# Fitting a minibinder to a TonB family protein

The surface covered by this 92-residue minibinder lay on a TonB family protein from Erwinia aphidicola. It spanned two short helices rich in arginine and lysine, the loops beside them, and an exposed strand edge.

Target sequence: MLCFVILLIFSSSSIAQTNTITYPPRAERLRITGYVEMTYDIDKSGKVDSLIITDSYPHGVFEAAVKKSAKNWVFEPDNPRRVTKQRVFFK

Starting binder: SPIYIEREFDNNNNGGESEIYYEYYYYQSEEEYLAELAAEGPGSEDARDFLKASENLDKYAEENGIEEDEEARRRFFFYLFFLFFFFFFFFL

Predicted starting complex, target first:
Amino acid sequence: MLCFVILLIFSSSSIAQTNTITYPPRAERLRITGYVEMTYDIDKSGKVDSLIITDSYPHGVFEAAVKKSAKNWVFEPDNPRRVTKQRVFFK
Amino acid sequence: SPIYIEREFDNNNNGGESEIYYEYYYYQSEEEYLAELAAEGPGSEDARDFLKASENLDKYAEENGIEEDEEARRRFFFYLFFLFFFFFFFFL
Repeated sequence: MLCFVILLIFSSSSIAQTNTITYPPRAERLRITGYVEMTYDIDKSGKVDSLIITDSYPHGVFEAAVKKSAKNWVFEPDNPRRVTKQRVFFK
Repeated sequence: SPIYIEREFDNNNNGGESEIYYEYYYYQSEEEYLAELAAEGPGSEDARDFLKASENLDKYAEENGIEEDEEARRRFFFYLFFLFFFFFFFFL
């Protein structure tokens, strides 16, 4: 009877999150493809900092979506790193 | 469509690491995307970046002979107008 109550076992040994990038809806509707290349840091909290766009094509089309999406990215905490190159292809 | 990502890390042992993976994209309606921008505010960096990207997209489409469906164009401009003028009116 009472055994029912206690077994909320939260085994949250890791937070499984999928970092995503939203294809700009208008570019996707028009079937426009391209890429964005960037650098950034991952701070102690696992958030992106100092993001810089280093290359893109078509110029000015995909950068905004990447920058907006990156604000929601979460990486492993207490493991600060530098991403020296990330290239994202929109196909 | 999948988005393909290449990433290199600066490693304190021997330099950078590379990893390659696919992430599945969530398709987001234009209305939902604009609503998120409205929630941040029309003067936000994301909203200004979006408007600039829209201008660059128009230029690219024109240069490459890409035509936008007329109904979709009207809906886009309607929501863009609603988003920015409704937000200003609401915060007077």

Every structure and outcome here was a computed prediction, and no binding was measured in an assay. Each variant carried swaps in the binder and was compared with the parent sequence, the best design up to that point.

## 1. Position 34

Leu34 to Ile, in the first helix, was superior by the score. Neither side chain kept steady contact with the target, so the interface offered no explanation. Ile34 entered the parent sequence.

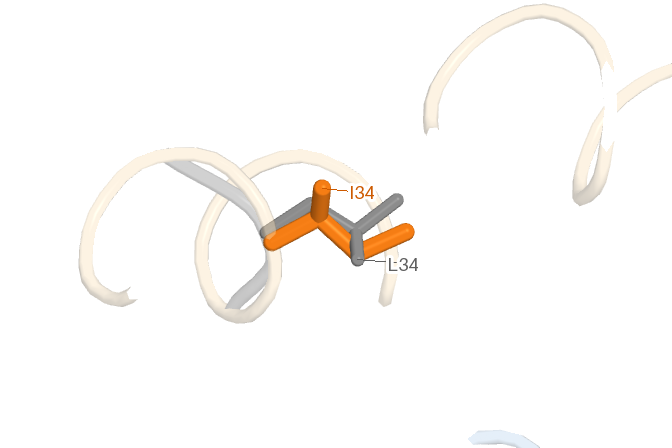
Leu34 to Ile has no target residue near enough to draw; close-ups show old side chains in gray, new ones in orange and target residues in blue. Each close-up shows one of several predicted models, with close polar atoms joined by dashes; the description keeps to bonds found in a majority of the models.

## 2. Positions 23, 61 and 77

Glu23 to Gln, Ala61 to Ile and Phe77 to Tyr together gave a superior score. None of the old residues had held a steady target contact. Now Gln23, in a loop, hydrogen-bonded to the backbone of target Asn19, and Tyr77, in the third helix, grazed target Arg26.

Ile61, in the second helix, reached target Leu30, while binder Leu57 and Ile66 let go of it. A larger hydrophobic side chain plausibly suited that leucine, though no swap could be credited alone. All three were carried forward.

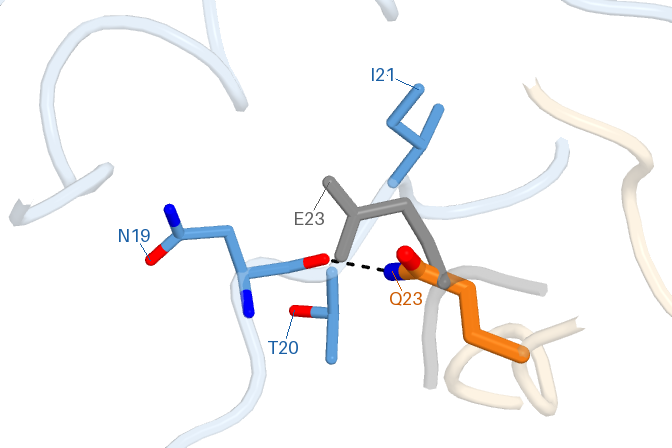
Glu23 to Gln is shown with target Asn19, Thr20 and Ile21.

## 3. Positions 3, 6 and 57

With Ile3 to Asn, Glu6 to Arg and Leu57 to Lys, the variant was far inferior by the score. No reliable pose emerged. In the parent sequence, Ile3 had rested on target Ile21 and Phe90, Glu6 had formed a salt bridge with target Arg87, and Leu57 had lain against target Arg26 and Val61. Losing two hydrophobic side chains and placing positive charges near arginines could each have hurt.

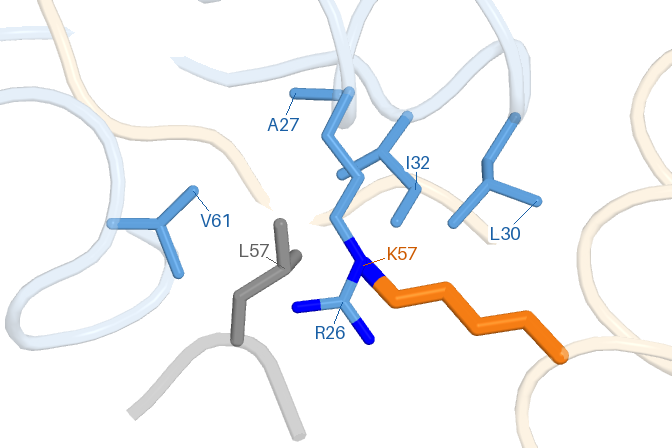
Leu57 to Lys is overlaid on the earlier pose, with target Arg26, Ala27, Leu30, Ile32 and Val61.

## 4. Positions 7, 25 and 57

Arg7 to Gly, Tyr25 to Leu and Leu57 to Ser also scored as far inferior. The binder shifted. Gly7, in the first strand, lost the arginine's contacts, including hydrogen bonds to target Tyr40 and Gln86. Leu25 met target Thr22 instead of Tyr23, and Ser57 only brushed the patch around target Val61. Serine was probably too small and polar there, but glycine may also have loosened the strand.

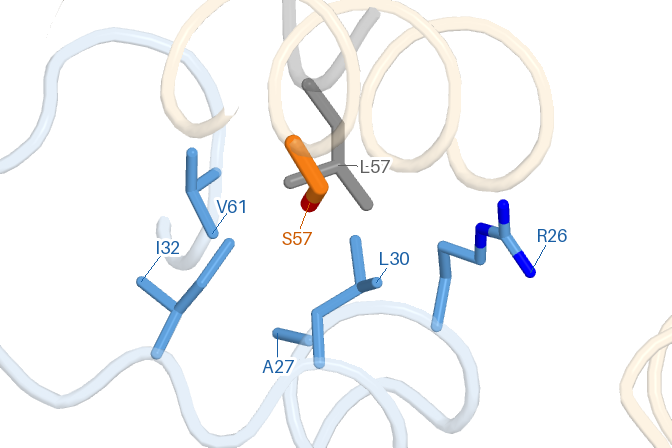
Leu57 to Ser appears beside target Arg26, Ala27, Leu30, Ile32 and Val61.

## 5. Positions 10, 25 and 69

Asp10 to Ser, Tyr25 to Glu and Asp69 to Glu, all in loops, left the score about level. Ser10 retained the backbone hydrogen bond to target Arg82, which needs no particular side chain. Glu25 still touched target Tyr23, although it approached the like charge of target Glu28. Position 69 stayed out of contact. The parent sequence stood.

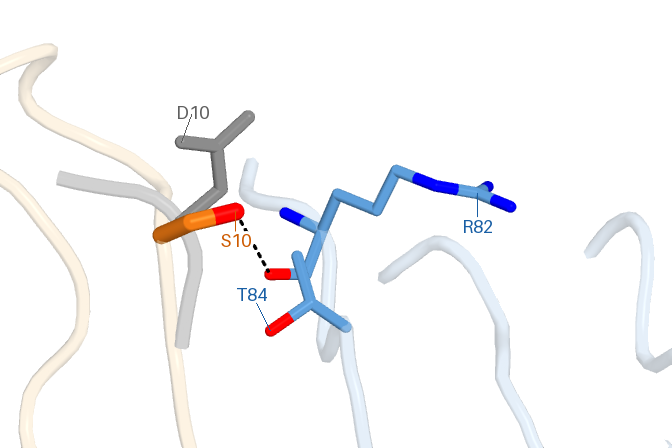
Asp10 to Ser is drawn with target Arg82 and Thr84.

## 6. Position 53

Ala53 to Lys, in the second helix, was far inferior by the score. The alanine had sat in light contact with target Gly60, Val61 and Ala64, and with lysine no dependable pose was found. Light contact evidently did not mean spare room: a long, charged side chain probably could not fit against this close, nonpolar surface.

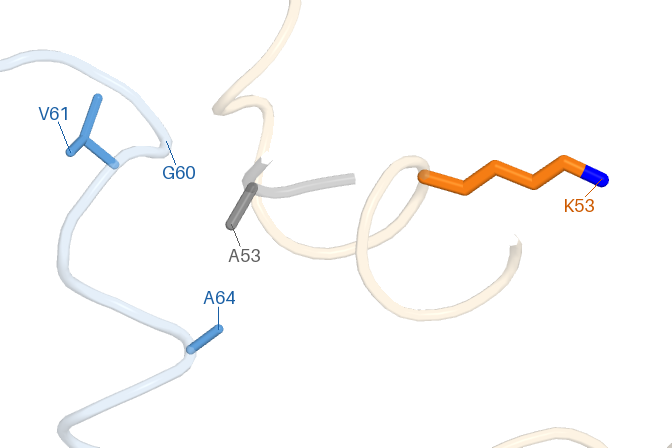
Ala53 to Lys is superimposed on the earlier pose, near target Gly60, Val61 and Ala64.

## 7. Positions 24, 60 and 77

The score was essentially unchanged by Tyr24 to Asn, Tyr60 to Val and Tyr77 to Trp. Asn24 lost a faint contact with target Thr20, and Trp77 skimmed target Arg26 as tyrosine had. Val60 kept target Pro58 but released target Ile32, which binder Leu57 picked up, perhaps in compensation. These swaps were not kept.

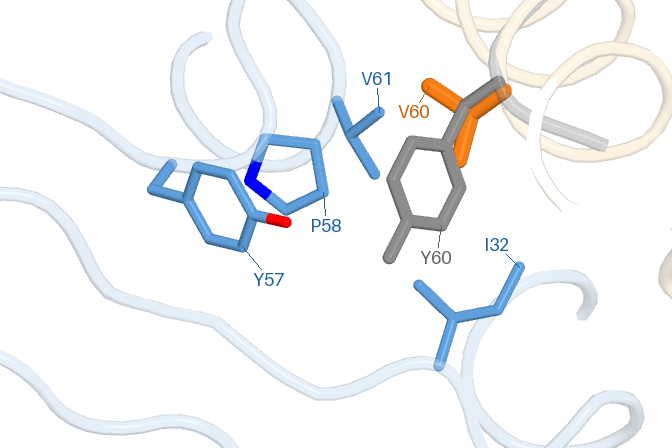
Tyr60 to Val is shown among target Ile32, Tyr57, Pro58 and Val61.

## 8. Position 68

Glu68 to Leu proved inferior by the score. From the loop before the third helix, the glutamate had formed salt bridges with target Arg26 and Arg29 while leaning on target Leu30. Leucine lost both bridges and hardly reached Leu30, suggesting that negative charge mattered more here than hydrophobic bulk.

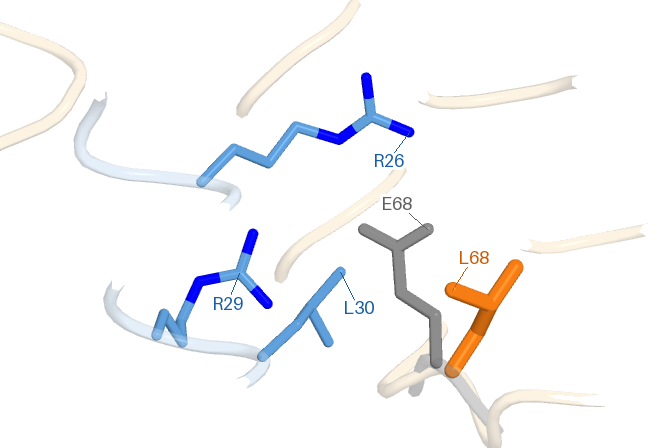
Glu68 to Leu is pictured with target Arg26, Arg29 and Leu30.

## 9. Positions 10, 25 and 49

Asp10 to Ser and Tyr25 to Glu, this time with Asp49 to Glu, were on a par with the parent sequence. Ser10 again held its backbone bond, while Glu25 had no lasting contact. In the second helix, Glu49 preserved the packing on target Ala64 and the salt bridge to target Lys67, so either acid seemed to serve. Nothing was carried forward.

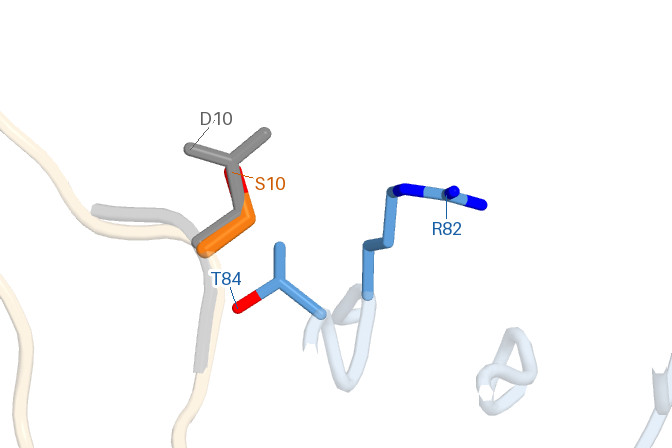
Asp10 to Ser is seen next to target Arg82 and Thr84.

## 10. Position 10

Asp10 to Glu made no real difference to the score. The longer acid kept the backbone bond to target Arg82 and the packing against target Arg82 and Thr84, again suggesting a tolerant position. Asp10 stayed.

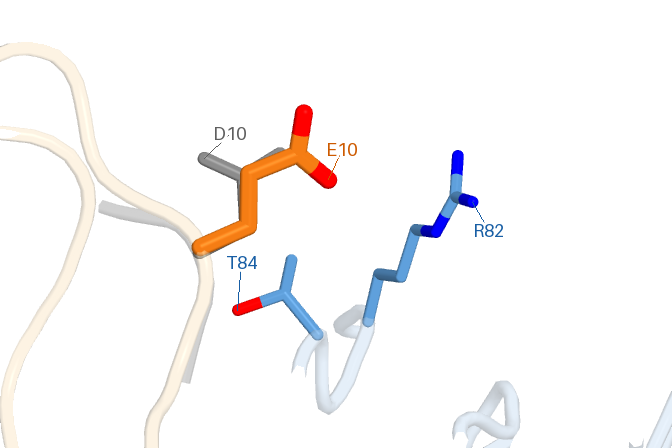
Asp10 to Glu is displayed with target Arg82 and Thr84.

## 11. Positions 8, 30 and 46

Glu8 to Val, Glu30 to Asp and Asp46 to Gly came out roughly even by the score. The pose moved, and Val8 traded backbone bonds with target Thr84 and Lys85 for packing on target Gln86. Asp30 kept the salt bridge to target Arg29, but Gly46 lost the one to target Lys71. The contacts did not explain why these losses cost so little. The parent sequence remained.

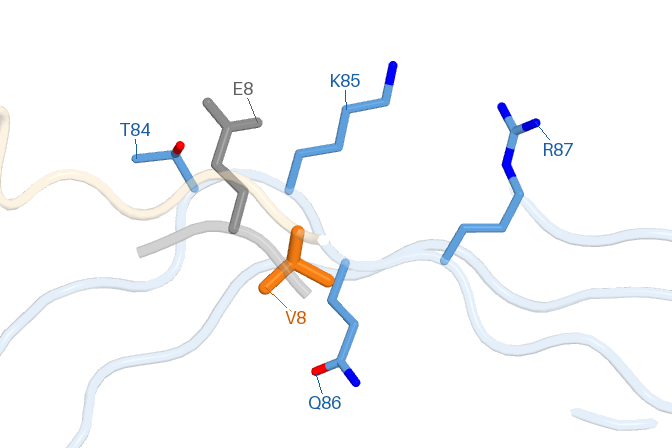
Glu8 to Val is shown with target Thr84, Lys85, Gln86 and Arg87.

## 12. Position 56

For Asn56 to Glu, in the second helix, the score held about steady. Both side chains lay against target Gly60, and the new charge found no partner. The swap was dropped.

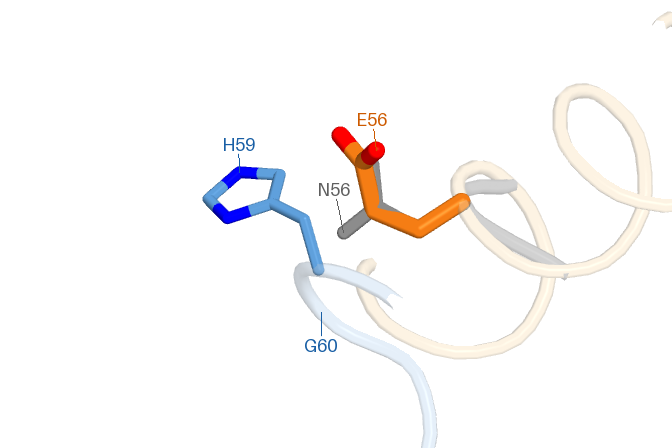
Asn56 to Glu appears with target His59 and Gly60.

## 13. Position 76

Phe76 to Leu, in the third helix, gave an inferior score. Both residues packed against target Arg26, so the difference presumably lay in the quality of that contact. An aromatic ring offers arginine a broad face and a cation–pi attraction that leucine cannot.

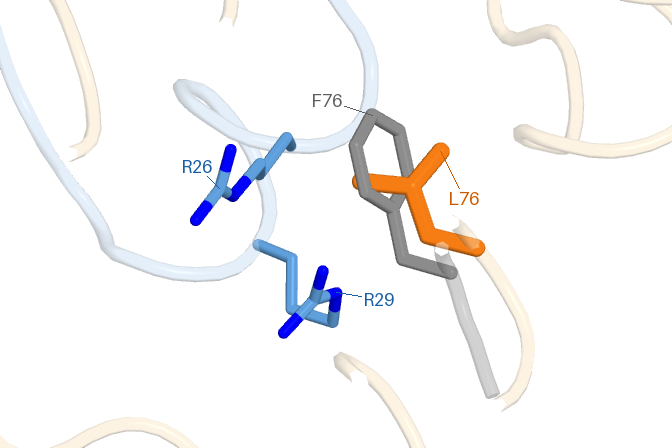
Phe76 to Leu is drawn beside target Arg26 and Arg29.

## 14. Positions 6, 37 and 57

Glu6 to Ser, Leu37 to Met and Leu57 to Gln made a variant far inferior by the score. It had no trustworthy pose. The swaps removed the acid facing target Arg87, altered the side chain resting on target Lys68, and again put a polar residue beside target Val61. That fitted a need for hydrophobicity at binder position 57, without isolating it.

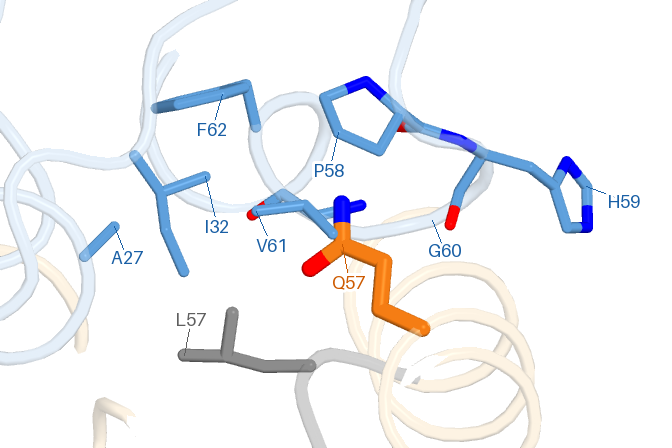
Leu57 to Gln is laid over the earlier pose, with target Ala27, Ile32 and Pro58 through Phe62.

## 15. Positions 6, 50 and 68

By the score, Glu6 to His, Phe50 to Tyr and Glu68 to Lys were far inferior. In a displaced pose, His6 lost both the backbone bond and the salt bridge to target Arg87, only grazing target Phe89. Tyr50 met target Pro25 rather than Ala64, and Lys68 had no steady contact. Target Arg26 and Arg29 would be expected to repel that lysine, though all three swaps may have contributed.

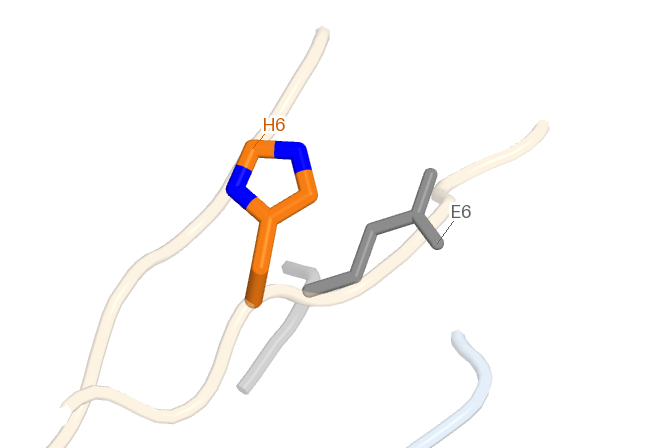
Glu6 to His is shown with the old binder laid onto the new pose and no target residue close enough to draw.

## 16. Positions 6, 27 and 37

Glu6 to Asp, Tyr27 to Arg and Leu37 to Ile were superior by the score. Asp6 kept the backbone bond and salt bridge to target Arg87 and added packing on target Phe89. In a loop, Arg27 turned simple contact with target Glu28 into a salt bridge, while Ile37 stayed on target Lys68. Charge matching was a plausible reason, but the swaps were not separated. All three were kept.

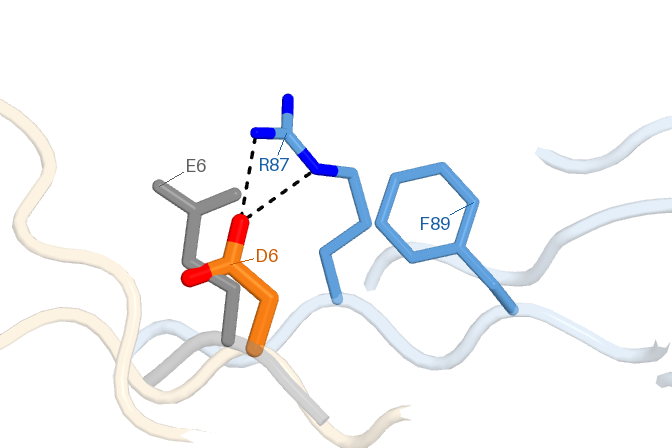
Glu6 to Asp is pictured with target Arg87 and Phe89.

## What the predictions favored

The best design overall combined variants 1, 2 and 16. It was far superior to the start by the score, with a confidently predicted interface.

Final binder: SPIYIDREFDNNNNGGESEIYYQYYYRQSEEEYIAEIAAEGPGSEDARDFLKASENLDKYIEENGIEEDEEARRRFYFYLFFLFFFFFFFFL

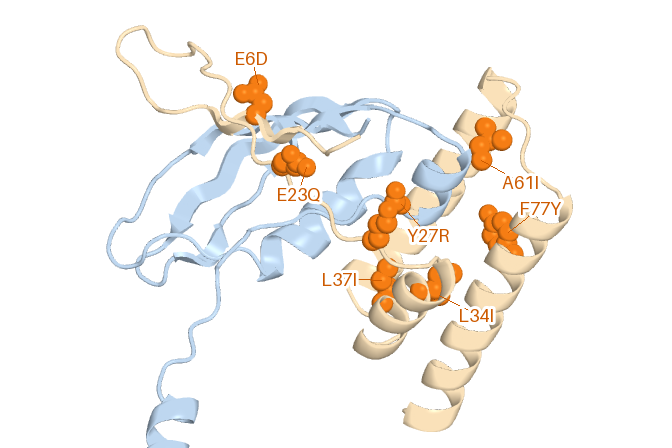
The final complex shows the target in pale blue, the binder in pale orange and the changed side chains as orange spheres.

The predictions favored a binder that surrounded target Arg26 with an acid at position 68, also reaching target Arg29, and an aromatic ring at 76. Beside target Val61, they favored small Ala53 and hydrophobic Leu57, with Ile61 covering target Leu30 nearby. The best design also paired an acid at 6 with target Arg87, Arg27 with target Glu28, and acids at 36, 45, 46 and 49 with the target's helical lysines. Binder position 10 was tolerant, and 56 accepted glutamate.

The clearest things to avoid were lysine at binder position 53 and leucine at 68 or 76. Polar residues at 57 and loss of the acid at 6 also accompanied much weaker predicted binding, though always alongside other swaps.